User: The target is a DUF4274 domain-containing protein from Butyrivibrio.

Target sequence: MSINAEEIKEVRRAVYELDKDTVIKYVSELDNPEMLHVYASNYNWGDGFDIPKAIIDNPKCGLSTALMIFYGADGYTYLSGREENANMSKWNEFVTGLYYDIVNGKFLSNGIAFTVPLTKVQKYKLDKVVSPKETVFITDIDGEEMDICI

Starting minibinder: MSPEFERALREEAERAKRELPGASEKEIRNAIEKEKPELRRLNARNPNSEAVEEFHRIVREVLA

Predicted complex (target, then binder):
Amino acid sequence: MSINAEEIKEVRRAVYELDKDTVIKYVSELDNPEMLHVYASNYNWGDGFDIPKAIIDNPKCGLSTALMIFYGADGYTYLSGREENANMSKWNEFVTGLYYDIVNGKFLSNGIAFTVPLTKVQKYKLDKVVSPKETVFITDIDGEEMDICI
Amino acid sequence: MSPEFERALREEAERAKRELPGASEKEIRNAIEKEKPELRRLNARNPNSEAVEEFHRIVREVLA
Repeated sequence: MSINAEEIKEVRRAVYELDKDTVIKYVSELDNPEMLHVYASNYNWGDGFDIPKAIIDNPKCGLSTALMIFYGADGYTYLSGREENANMSKWNEFVTGLYYDIVNGKFLSNGIAFTVPLTKVQKYKLDKVVSPKETVFITDIDGEEMDICI
Repeated sequence: MSPEFERALREEAERAKRELPGASEKEIRNAIEKEKPELRRLNARNPNSEAVEEFHRIVREVLA
């Protein structure tokens, strides 16, 4: 495992103990893409999009982390085309921006794994409707498993 | 929030409390959301909403 116990303790403190403004600074300045991914995999989505935005704006944020954040924010609802076009919500703004960042190649693979978090039925339905540029959303990425519960 | 959904959240919070002795409110909320993807998705679409506040209150009550 490439992330060690001290790194996990640091990320855990950021997830559970630091206030929002401190966390935004922390994730914006993190140089370790694995710690960034572990933070994102433990994000509490009821707390809004400011911290996720800081993560995806960090130059160390890789494709697997961005895809995990996209699905964590319920990108499945966005991709399936249901109801999002009539809503000017903060959710729609965040997910739309991240969608375009992903399809436009902002994020690169960096050795962290990604397993598409969809059932076989959900993947089948999406496969029927996605464009070629959207296949990235339904394609697993080989690499080191980093979705660590802390 | 429907009474049925509230009851289900209480049951999940009690289970998480038993499985994670000494866990903080935020730790319990994270554990529940990991087990209930539909709740996580609803919270993501409606952050800082009344529904999210009710979920937080239920967890807080169970931990009290």

All structures and binding outcomes here come from computation, not experiment.

Binder Glu54, in helix 4, has no lasting contact with the target. How does Glu54Gln affect the predicted favourability of binding?

Model: It is essentially unaffected. Gln54 makes no lasting contact either, so this charge seems to matter little. The starting design remains the parent.

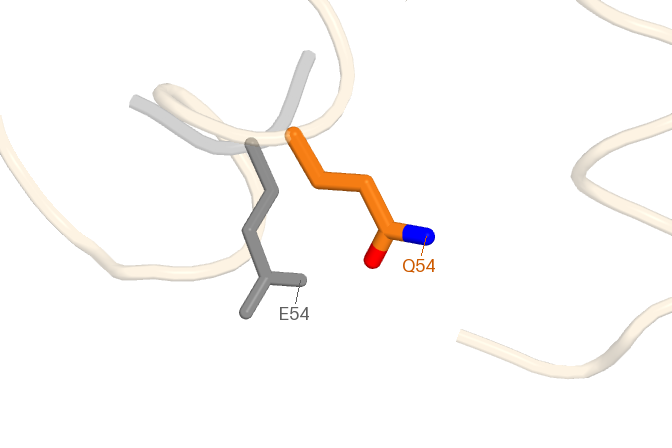
Glu54Gln, with no target residue near enough to draw; close-ups show old side chains in gray, new ones in orange and target residues in blue. Here and below, any dashes link polar atoms that lie close in one sampled model; only those that persist from model to model count as bonds in the text.

User: Binder Lys34 grazes target Asn42, Ala44 rests against target Trp45 and Ala73, and Pro47 against target Gly48 and Phe49. Would Lys34Asp, Ala44Leu and Pro47Leu tighten or loosen the modelled grip?

Model: Loosen it greatly, leaving no reliable bound arrangement. Leucine may crowd position 44 or relax a loop that proline stiffens, but the mutations cannot be judged separately.

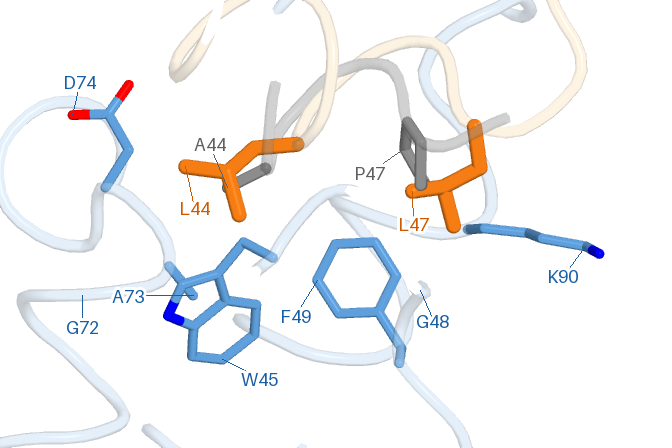
Ala44Leu and Pro47Leu near target Trp45, Gly48, Phe49 and Ala73.

User: Do Leu9Ala, Lys36Leu and Leu42Met, at binder positions without stable target contacts, leave predicted binding intact?

Model: Yes, and they improve it, making this candidate the parent. The new residues also stay off the target. However, binder Glu33 trades its hydrogen bond with target Asn44 for one with the Trp45 backbone, and binder Arg40 gains one to the target Gly72 backbone. The helices may settle differently, though no single mutation can be credited.

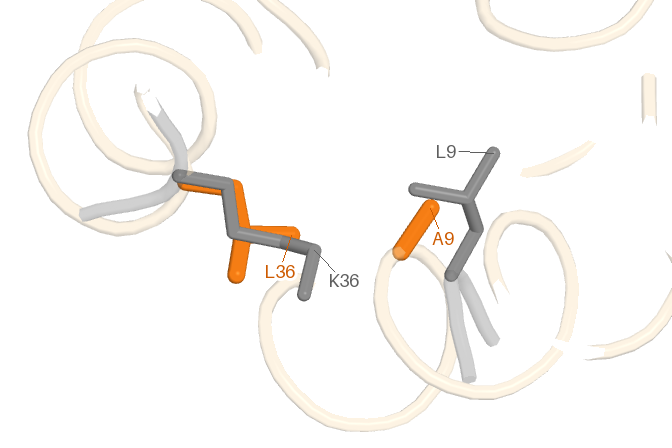
Leu9Ala and Lys36Leu, with no target residue near enough to draw.

User: Binder Glu33, in helix 2, now hydrogen-bonds to the target Trp45 backbone. Is predicted binding weaker or stronger with Glu33Asp?

Model: Weaker. Asp33 keeps the charge but, one carbon shorter, apparently cannot reach. Binder Arg40 and Asn48 also lose their bonds to the backbone of target Gly72 and Gly46, and a new contact between binder Asn43 and Gly46 does not compensate.

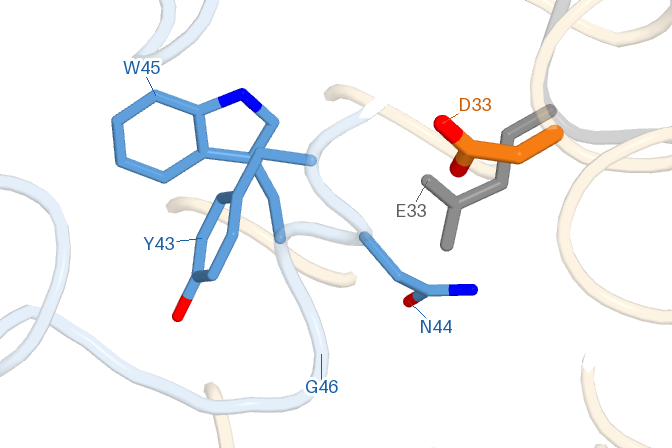
Glu33Asp near target Tyr43, Asn44, Trp45 and Gly46.

User: Binder Lys26 hydrogen-bonds to the target Val15 backbone and leans on Tyr16. Binder Val52 touches target Gly46, while His56 has no lasting contact. Do Lys26Ala, Val52Ile and His56Asn hurt predicted binding?

Model: Yes, they hurt it. Ala26 still meets target Tyr16 but has no amine to bond with Val15. Ile52 and Asn56 stay off the target, and binder Arg40 loses its bond to target Gly72. Any of these losses could contribute.

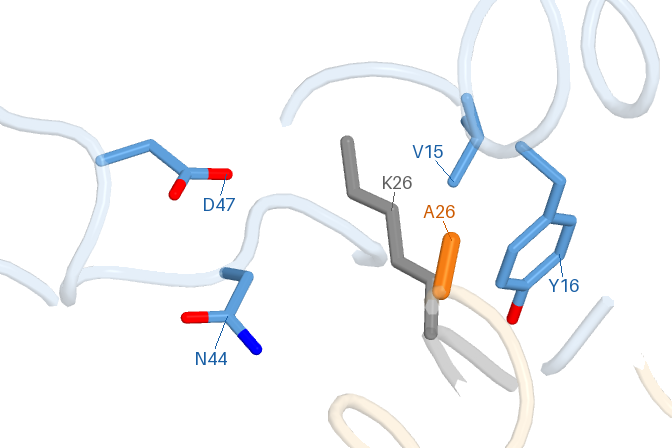
Lys26Ala near target Val15, Tyr16, Asn44 and Asp47.

User: Binder Glu27 forms a salt bridge with target Arg12 and touches Tyr16, while Phe5 and Glu54 lie off the interface. Evaluate Phe5Met, Glu27Lys and Glu54Gln: better, worse or equivalent in the prediction?

Model: Better, and this candidate becomes the parent. Lys27 keeps the Tyr16 contact without the salt bridge, which therefore seems dispensable. Met5 and Gln54 stay off the target. Binder Glu33 gains contact with target Asn44, and binder Lys34 leaves target Cys149 and bonds to the Ser41 backbone. Added positive charge may suit this acidic target, but that effect is not isolated.

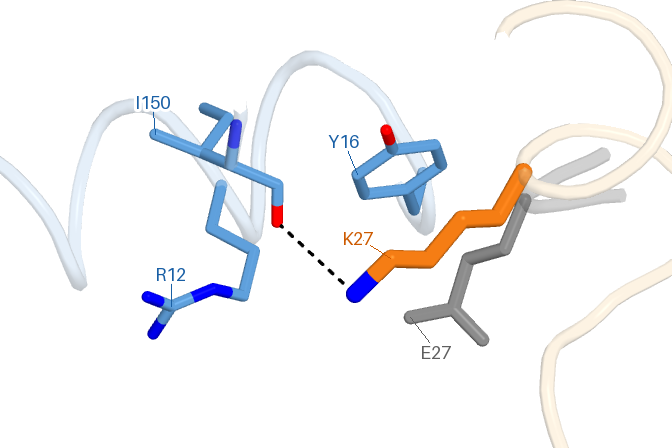
Glu27Lys near target Arg12, Tyr16 and Ile150.

User: Binder Arg40 lies against target Trp45 and bonds to the Tyr71 and Gly72 backbone. Binder Arg45 pairs with target Asp74 and touches Trp91, and Val52 meets target Gly46. How do Arg40His, Arg45Ile and Val52Ala affect the computed favourability of binding?

Model: It drops sharply, and no dependable complex emerges. Histidine lacks arginine's reach and isoleucine cannot form a salt bridge, so helix 3 probably loses its polar anchors.

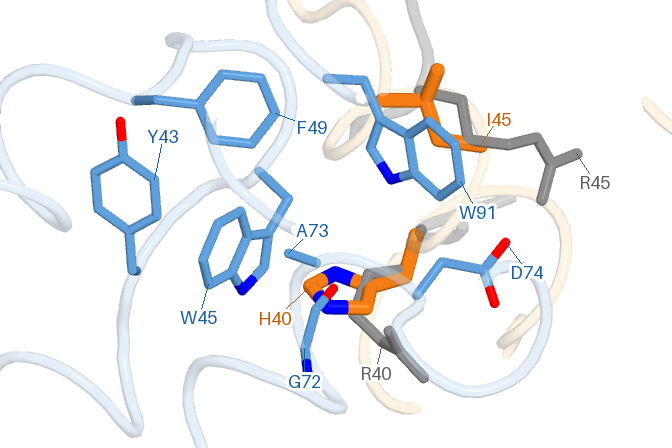
Arg40His and Arg45Ile, superimposed on the parent's pose, near target Trp45, Gly72, Asp74 and Trp91.

User: Binder Lys26 contacts target Val15, Tyr16 and Asn44, Glu33 contacts target Asn44 and Trp45, and Ala44 meets target Trp45 and Ala73. Would Lys26Glu, Glu33Lys and Ala44Pro tighten or loosen the predicted grip?

Model: Loosen it severely, with no trustworthy placement. The charge reversals swap hydrogen-bond donors and acceptors, and proline may distort helix 3. Any of them could be responsible.

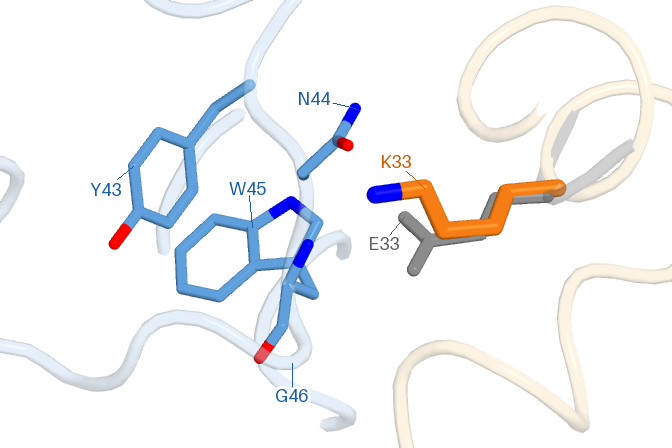
Glu33Lys, superimposed on the parent's pose, near target Asn44, Trp45 and Gly46.

User: Binder Glu33 bonds to the target Trp45 backbone, Lys34 bonds to target Ser41 and Asn42, and His56 brushes target Asp47. Do Glu33Ser, Lys34Tyr and His56Lys leave modelled binding intact?

Model: No, they impair it badly, and the binder's position becomes uncertain. Serine may be too short, as aspartate seemed to be, though the other mutations could contribute.

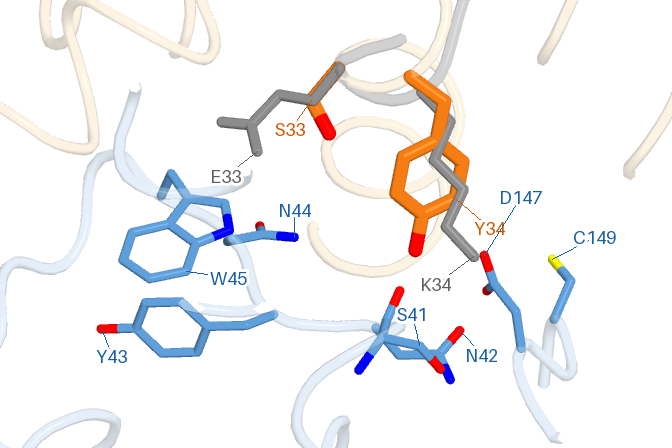
Glu33Ser and Lys34Tyr, superimposed on the parent's pose, near target Ser41, Asn42 and Trp45.

User: Binder Leu39, in helix 3, has no persistent target contact. Is predicted binding weaker or stronger with Leu39Val?

Model: Stronger, so this candidate is the new parent. Val39 also stays off the target, but binder Glu33 and Asn43 now rest against target Trp45, and binder Lys34 gains a salt bridge with target Asp147. The smaller side chain may let helices 2 and 3 seat more closely against the target.

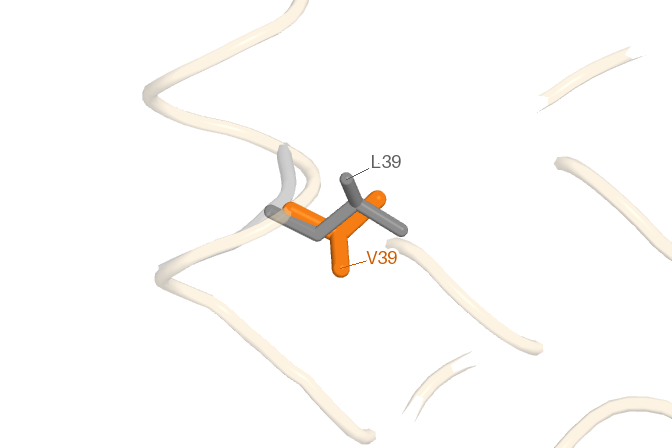
Leu39Val, with no target residue near enough to draw.

User: Binder Asn30 bonds to the backbone of target Asn42 and Tyr43, Glu33 to that of Trp45, and Arg40 to that of Tyr71 and Gly72. Do Asn30Arg, Glu33Val and Arg40Lys hurt predicted binding?

Model: Yes, heavily, and no credible docking remains. Each changes a side chain that bonds to target backbone, where length and geometry probably matter.

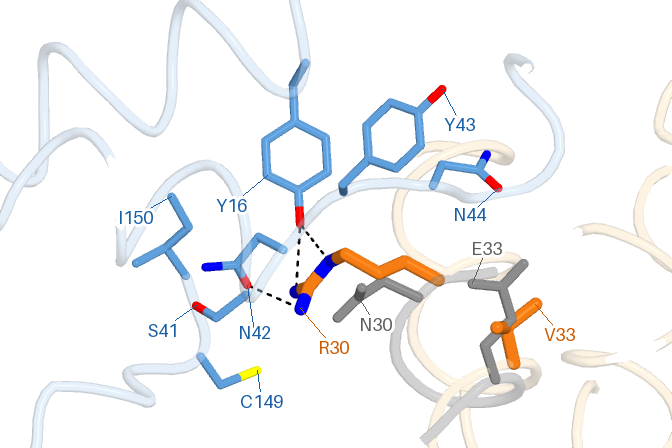
Asn30Arg and Glu33Val near target Asn42, Tyr43 and Asn44.

User: Besides making those backbone bonds, binder Arg40 presses against target Trp45 and Gly72. Evaluate Arg40Leu: better, worse or equivalent in the prediction?

Model: Much worse. Leu40 still touches both residues but cannot hydrogen-bond through its side chain. Nonpolar contact alone appears insufficient here.

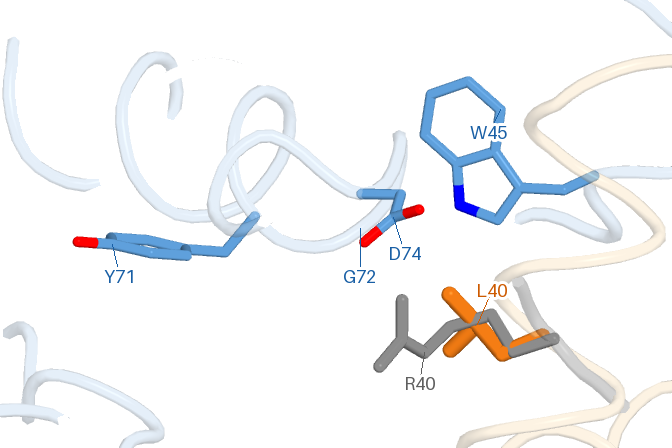
Arg40Leu near target Trp45, Tyr71, Gly72 and Asp74.

User: Binder Lys27 touches target Tyr16 and Ile150, Arg45 pairs with target Asp74 and meets Met88 and Trp91, and Val52 touches target Gly46. How do Lys27Met, Arg45Tyr and Val52Thr affect the predicted favourability of binding?

Model: It falls steeply, and the binder docks differently. Met27 lands on target Trp45, Phe49, Ala73 and Asp74, while Tyr45 and Thr52 lose contact. Removing the salt bridge may help dislodge the original arrangement.

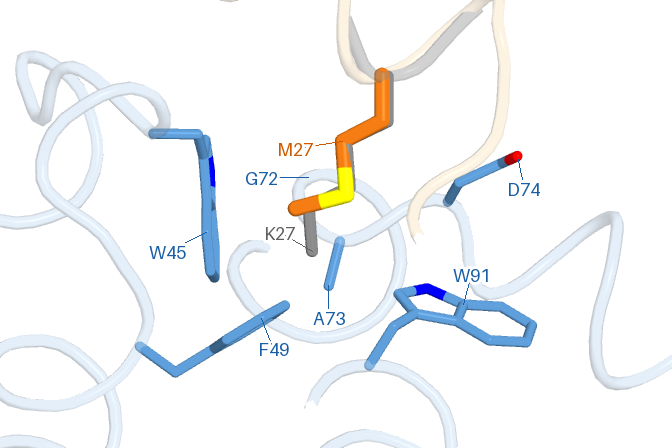
Lys27Met, with parent and candidate superimposed, near target Trp45, Phe49, Ala73 and Asp74.

User: Would Arg40Lys alone, replacing the binder arginine that contacts target Trp45, Tyr71 and Gly72, tighten or loosen the modelled grip?

Model: Loosen it, though less than leucine does. Lys40 still touches target Trp45 and Gly72, but the backbone bonds disappear, as does binder Lys34's salt bridge to target Asp147. Positive charge may help, yet arginine's broad guanidinium group seems necessary to bridge the backbone carbonyls.

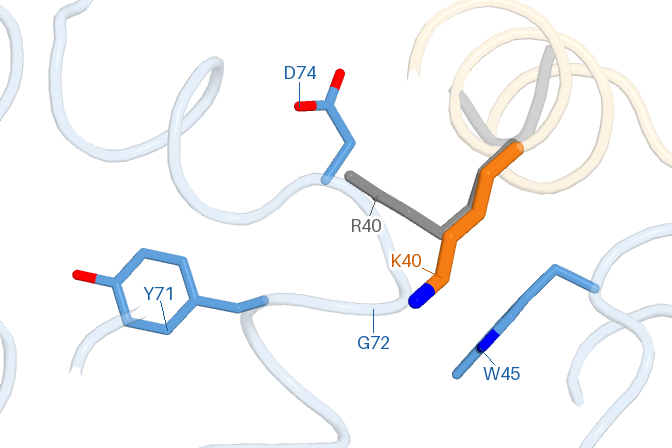
Arg40Lys near target Trp45, Tyr71, Gly72 and Asp74.

User: Binder Arg41 touches target Asp74, Arg45 pairs with it, and Asn48 bonds backbone to backbone with target Gly46. Do Arg41Ile, Arg45Tyr and Asn48Leu leave predicted binding intact?

Model: No, they impair it greatly, leaving the docking unresolved. Target Asp74 loses its positive partners, a plausible cause. Leu48 retains its backbone groups but might reshape the loop.

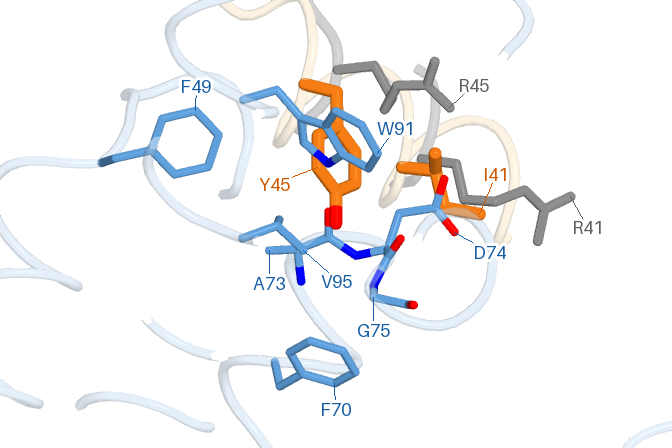
Arg41Ile and Arg45Tyr, superimposed on the parent's pose, near target Phe49, Asp74 and Trp91.

User: Binder Lys34 bonds to target Ser41 and Asp147, Ala44 nestles against target Trp45 and Ala73, and Asn48 bonds to target Gly46. Is predicted binding weaker or stronger with Lys34Met, Ala44Gly and Asn48Phe?

Model: Far weaker, with no convincing complex. Methionine cannot make lysine's polar bonds, and glycine removes a methyl group and may loosen helix 3. Their separate effects are unknown.

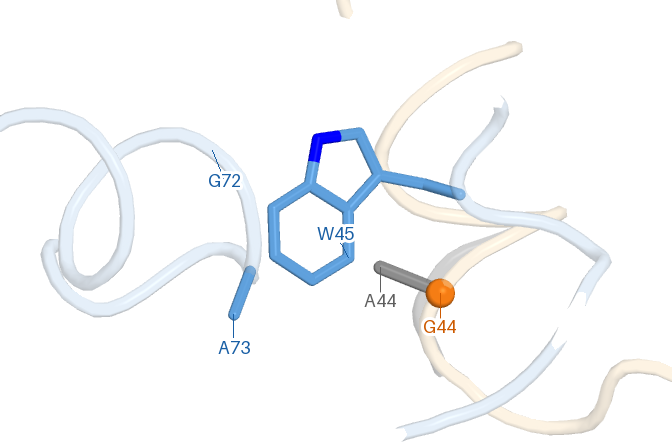
Ala44Gly, superimposed on the parent's pose, near target Trp45, Gly72 and Ala73.

User: Binder Ser24 skims target Tyr16, Lys26 bonds to target Val15 and Asn44, and Asn30 to the target Asn42 and Tyr43 backbone. Do Ser24Tyr, Lys26Gln and Asn30Gln hurt predicted binding?

Model: Yes, severely, and the binder cannot be placed reliably. Gln30 keeps an amide but may overshoot its partners, although the lost charge at 26 or added bulk at 24 could also explain it.

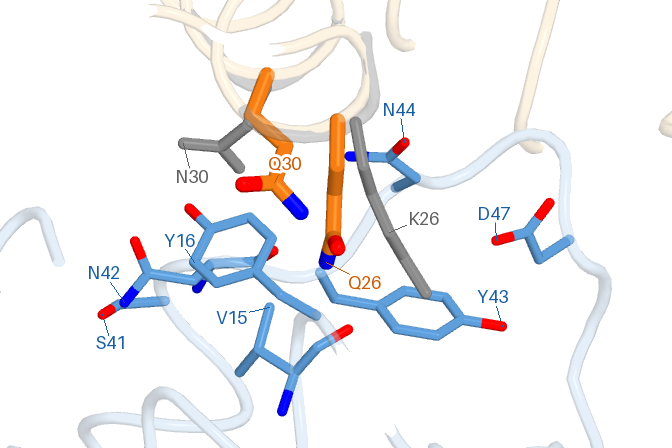
Lys26Gln and Asn30Gln, superimposed on the parent's pose, near target Val15, Tyr16, Asn42 and Tyr43.

User: Binder Glu33 bonds to target Trp45, Arg40 to target Tyr71 and Gly72, and Pro47 sits against target Gly48 and Phe49. Evaluate Glu33Met, Arg40Lys and Pro47Val: better, worse or equivalent in the prediction?

Model: Much worse, with no dependable bound structure. Arg40Lys alone costs less, so losing the carboxylate at 33, the ring at 47, or both probably adds to the damage.

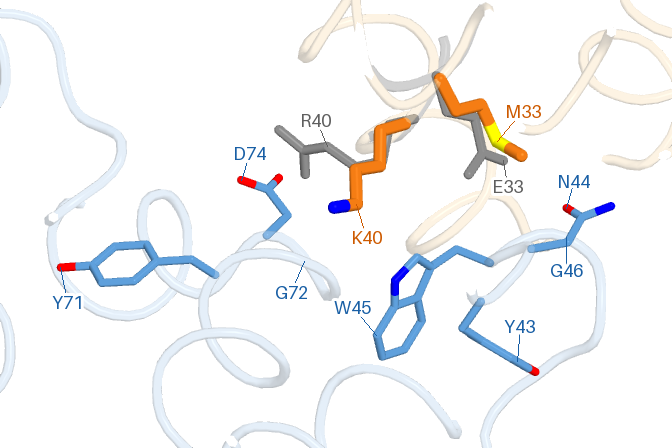
Glu33Met and Arg40Lys near target Asn44, Trp45, Tyr71 and Gly72.

User: Binder Lys26 contacts target Val15, Tyr16 and Asn44, Ala44 meets target Trp45 and Ala73, and Arg45 pairs with target Asp74. How do Lys26Met, Ala44Gln and Arg45Ala affect the computed favourability of binding?

Model: It goes down a long way, and no reliable arrangement is found. The candidate strips charged groups from helices 2 and 3 and may crowd position 44, but the causes cannot be separated.

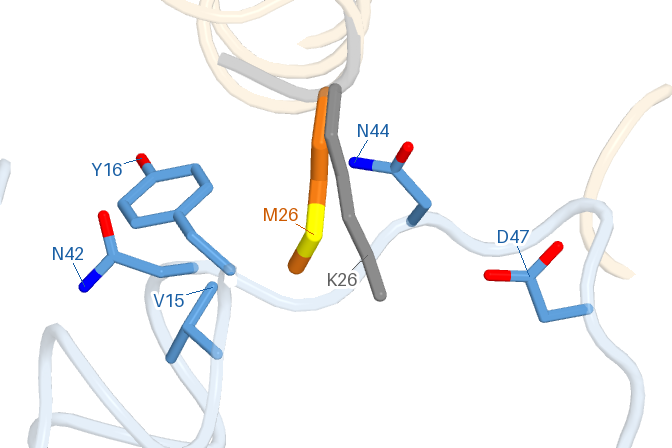
Lys26Met, superimposed on the parent's pose, near target Val15, Tyr16, Asn44 and Asp47.

User: Which design is best overall, and what does this target want?

Model: The best carries Phe5Met, Leu9Ala, Glu27Lys, Lys36Leu, Leu39Val, Leu42Met and Glu54Gln. It is predicted to bind far better than the start, with a confidently modelled interface.

Final sequence: MSPEMERAAREEAERAKRELPGASEKKIRNAIEKELPEVRRMNARNPNSEAVEQFHRIVREVLA

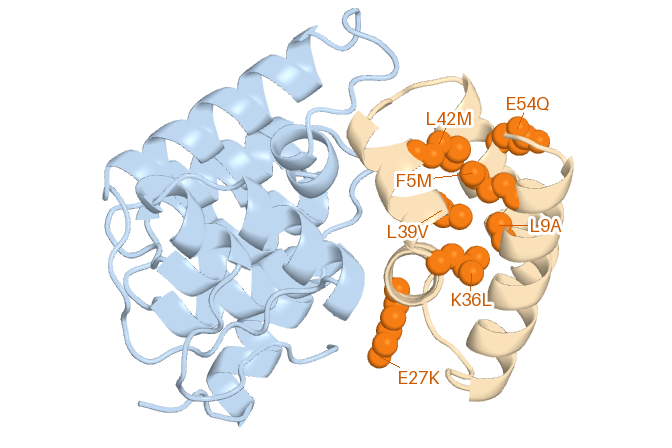
The final complex, with the target pale blue, the binder pale orange and side chains that differ from the start as orange spheres.

The predictions favor polar side chains that reach the target's exposed backbone around Trp45. The clearest cases are binder Arg40, whose guanidinium bonds to target Tyr71 and Gly72, and binder Glu33, long enough to bond to target Trp45. Even lysine at 40 or aspartate at 33 lowers predicted binding.

Evidence elsewhere comes from combined mutations and is less certain. It favors keeping binder Lys26 by target Val15 and Tyr16, the short amide of Asn30 by target Asn42 and Tyr43, and positive Lys34 and Arg45 opposite target Asp147 and Asp74. It also favors small Ala44 against target Trp45, and the Pro47 and Asn48 loop along target Gly46 to Phe49.

Avoid making those polar anchors hydrophobic, reversing their charges or crowding position 44. The predicted gains come with mutations mostly outside the interface, such as Leu39Val, which appear to position the existing anchors better.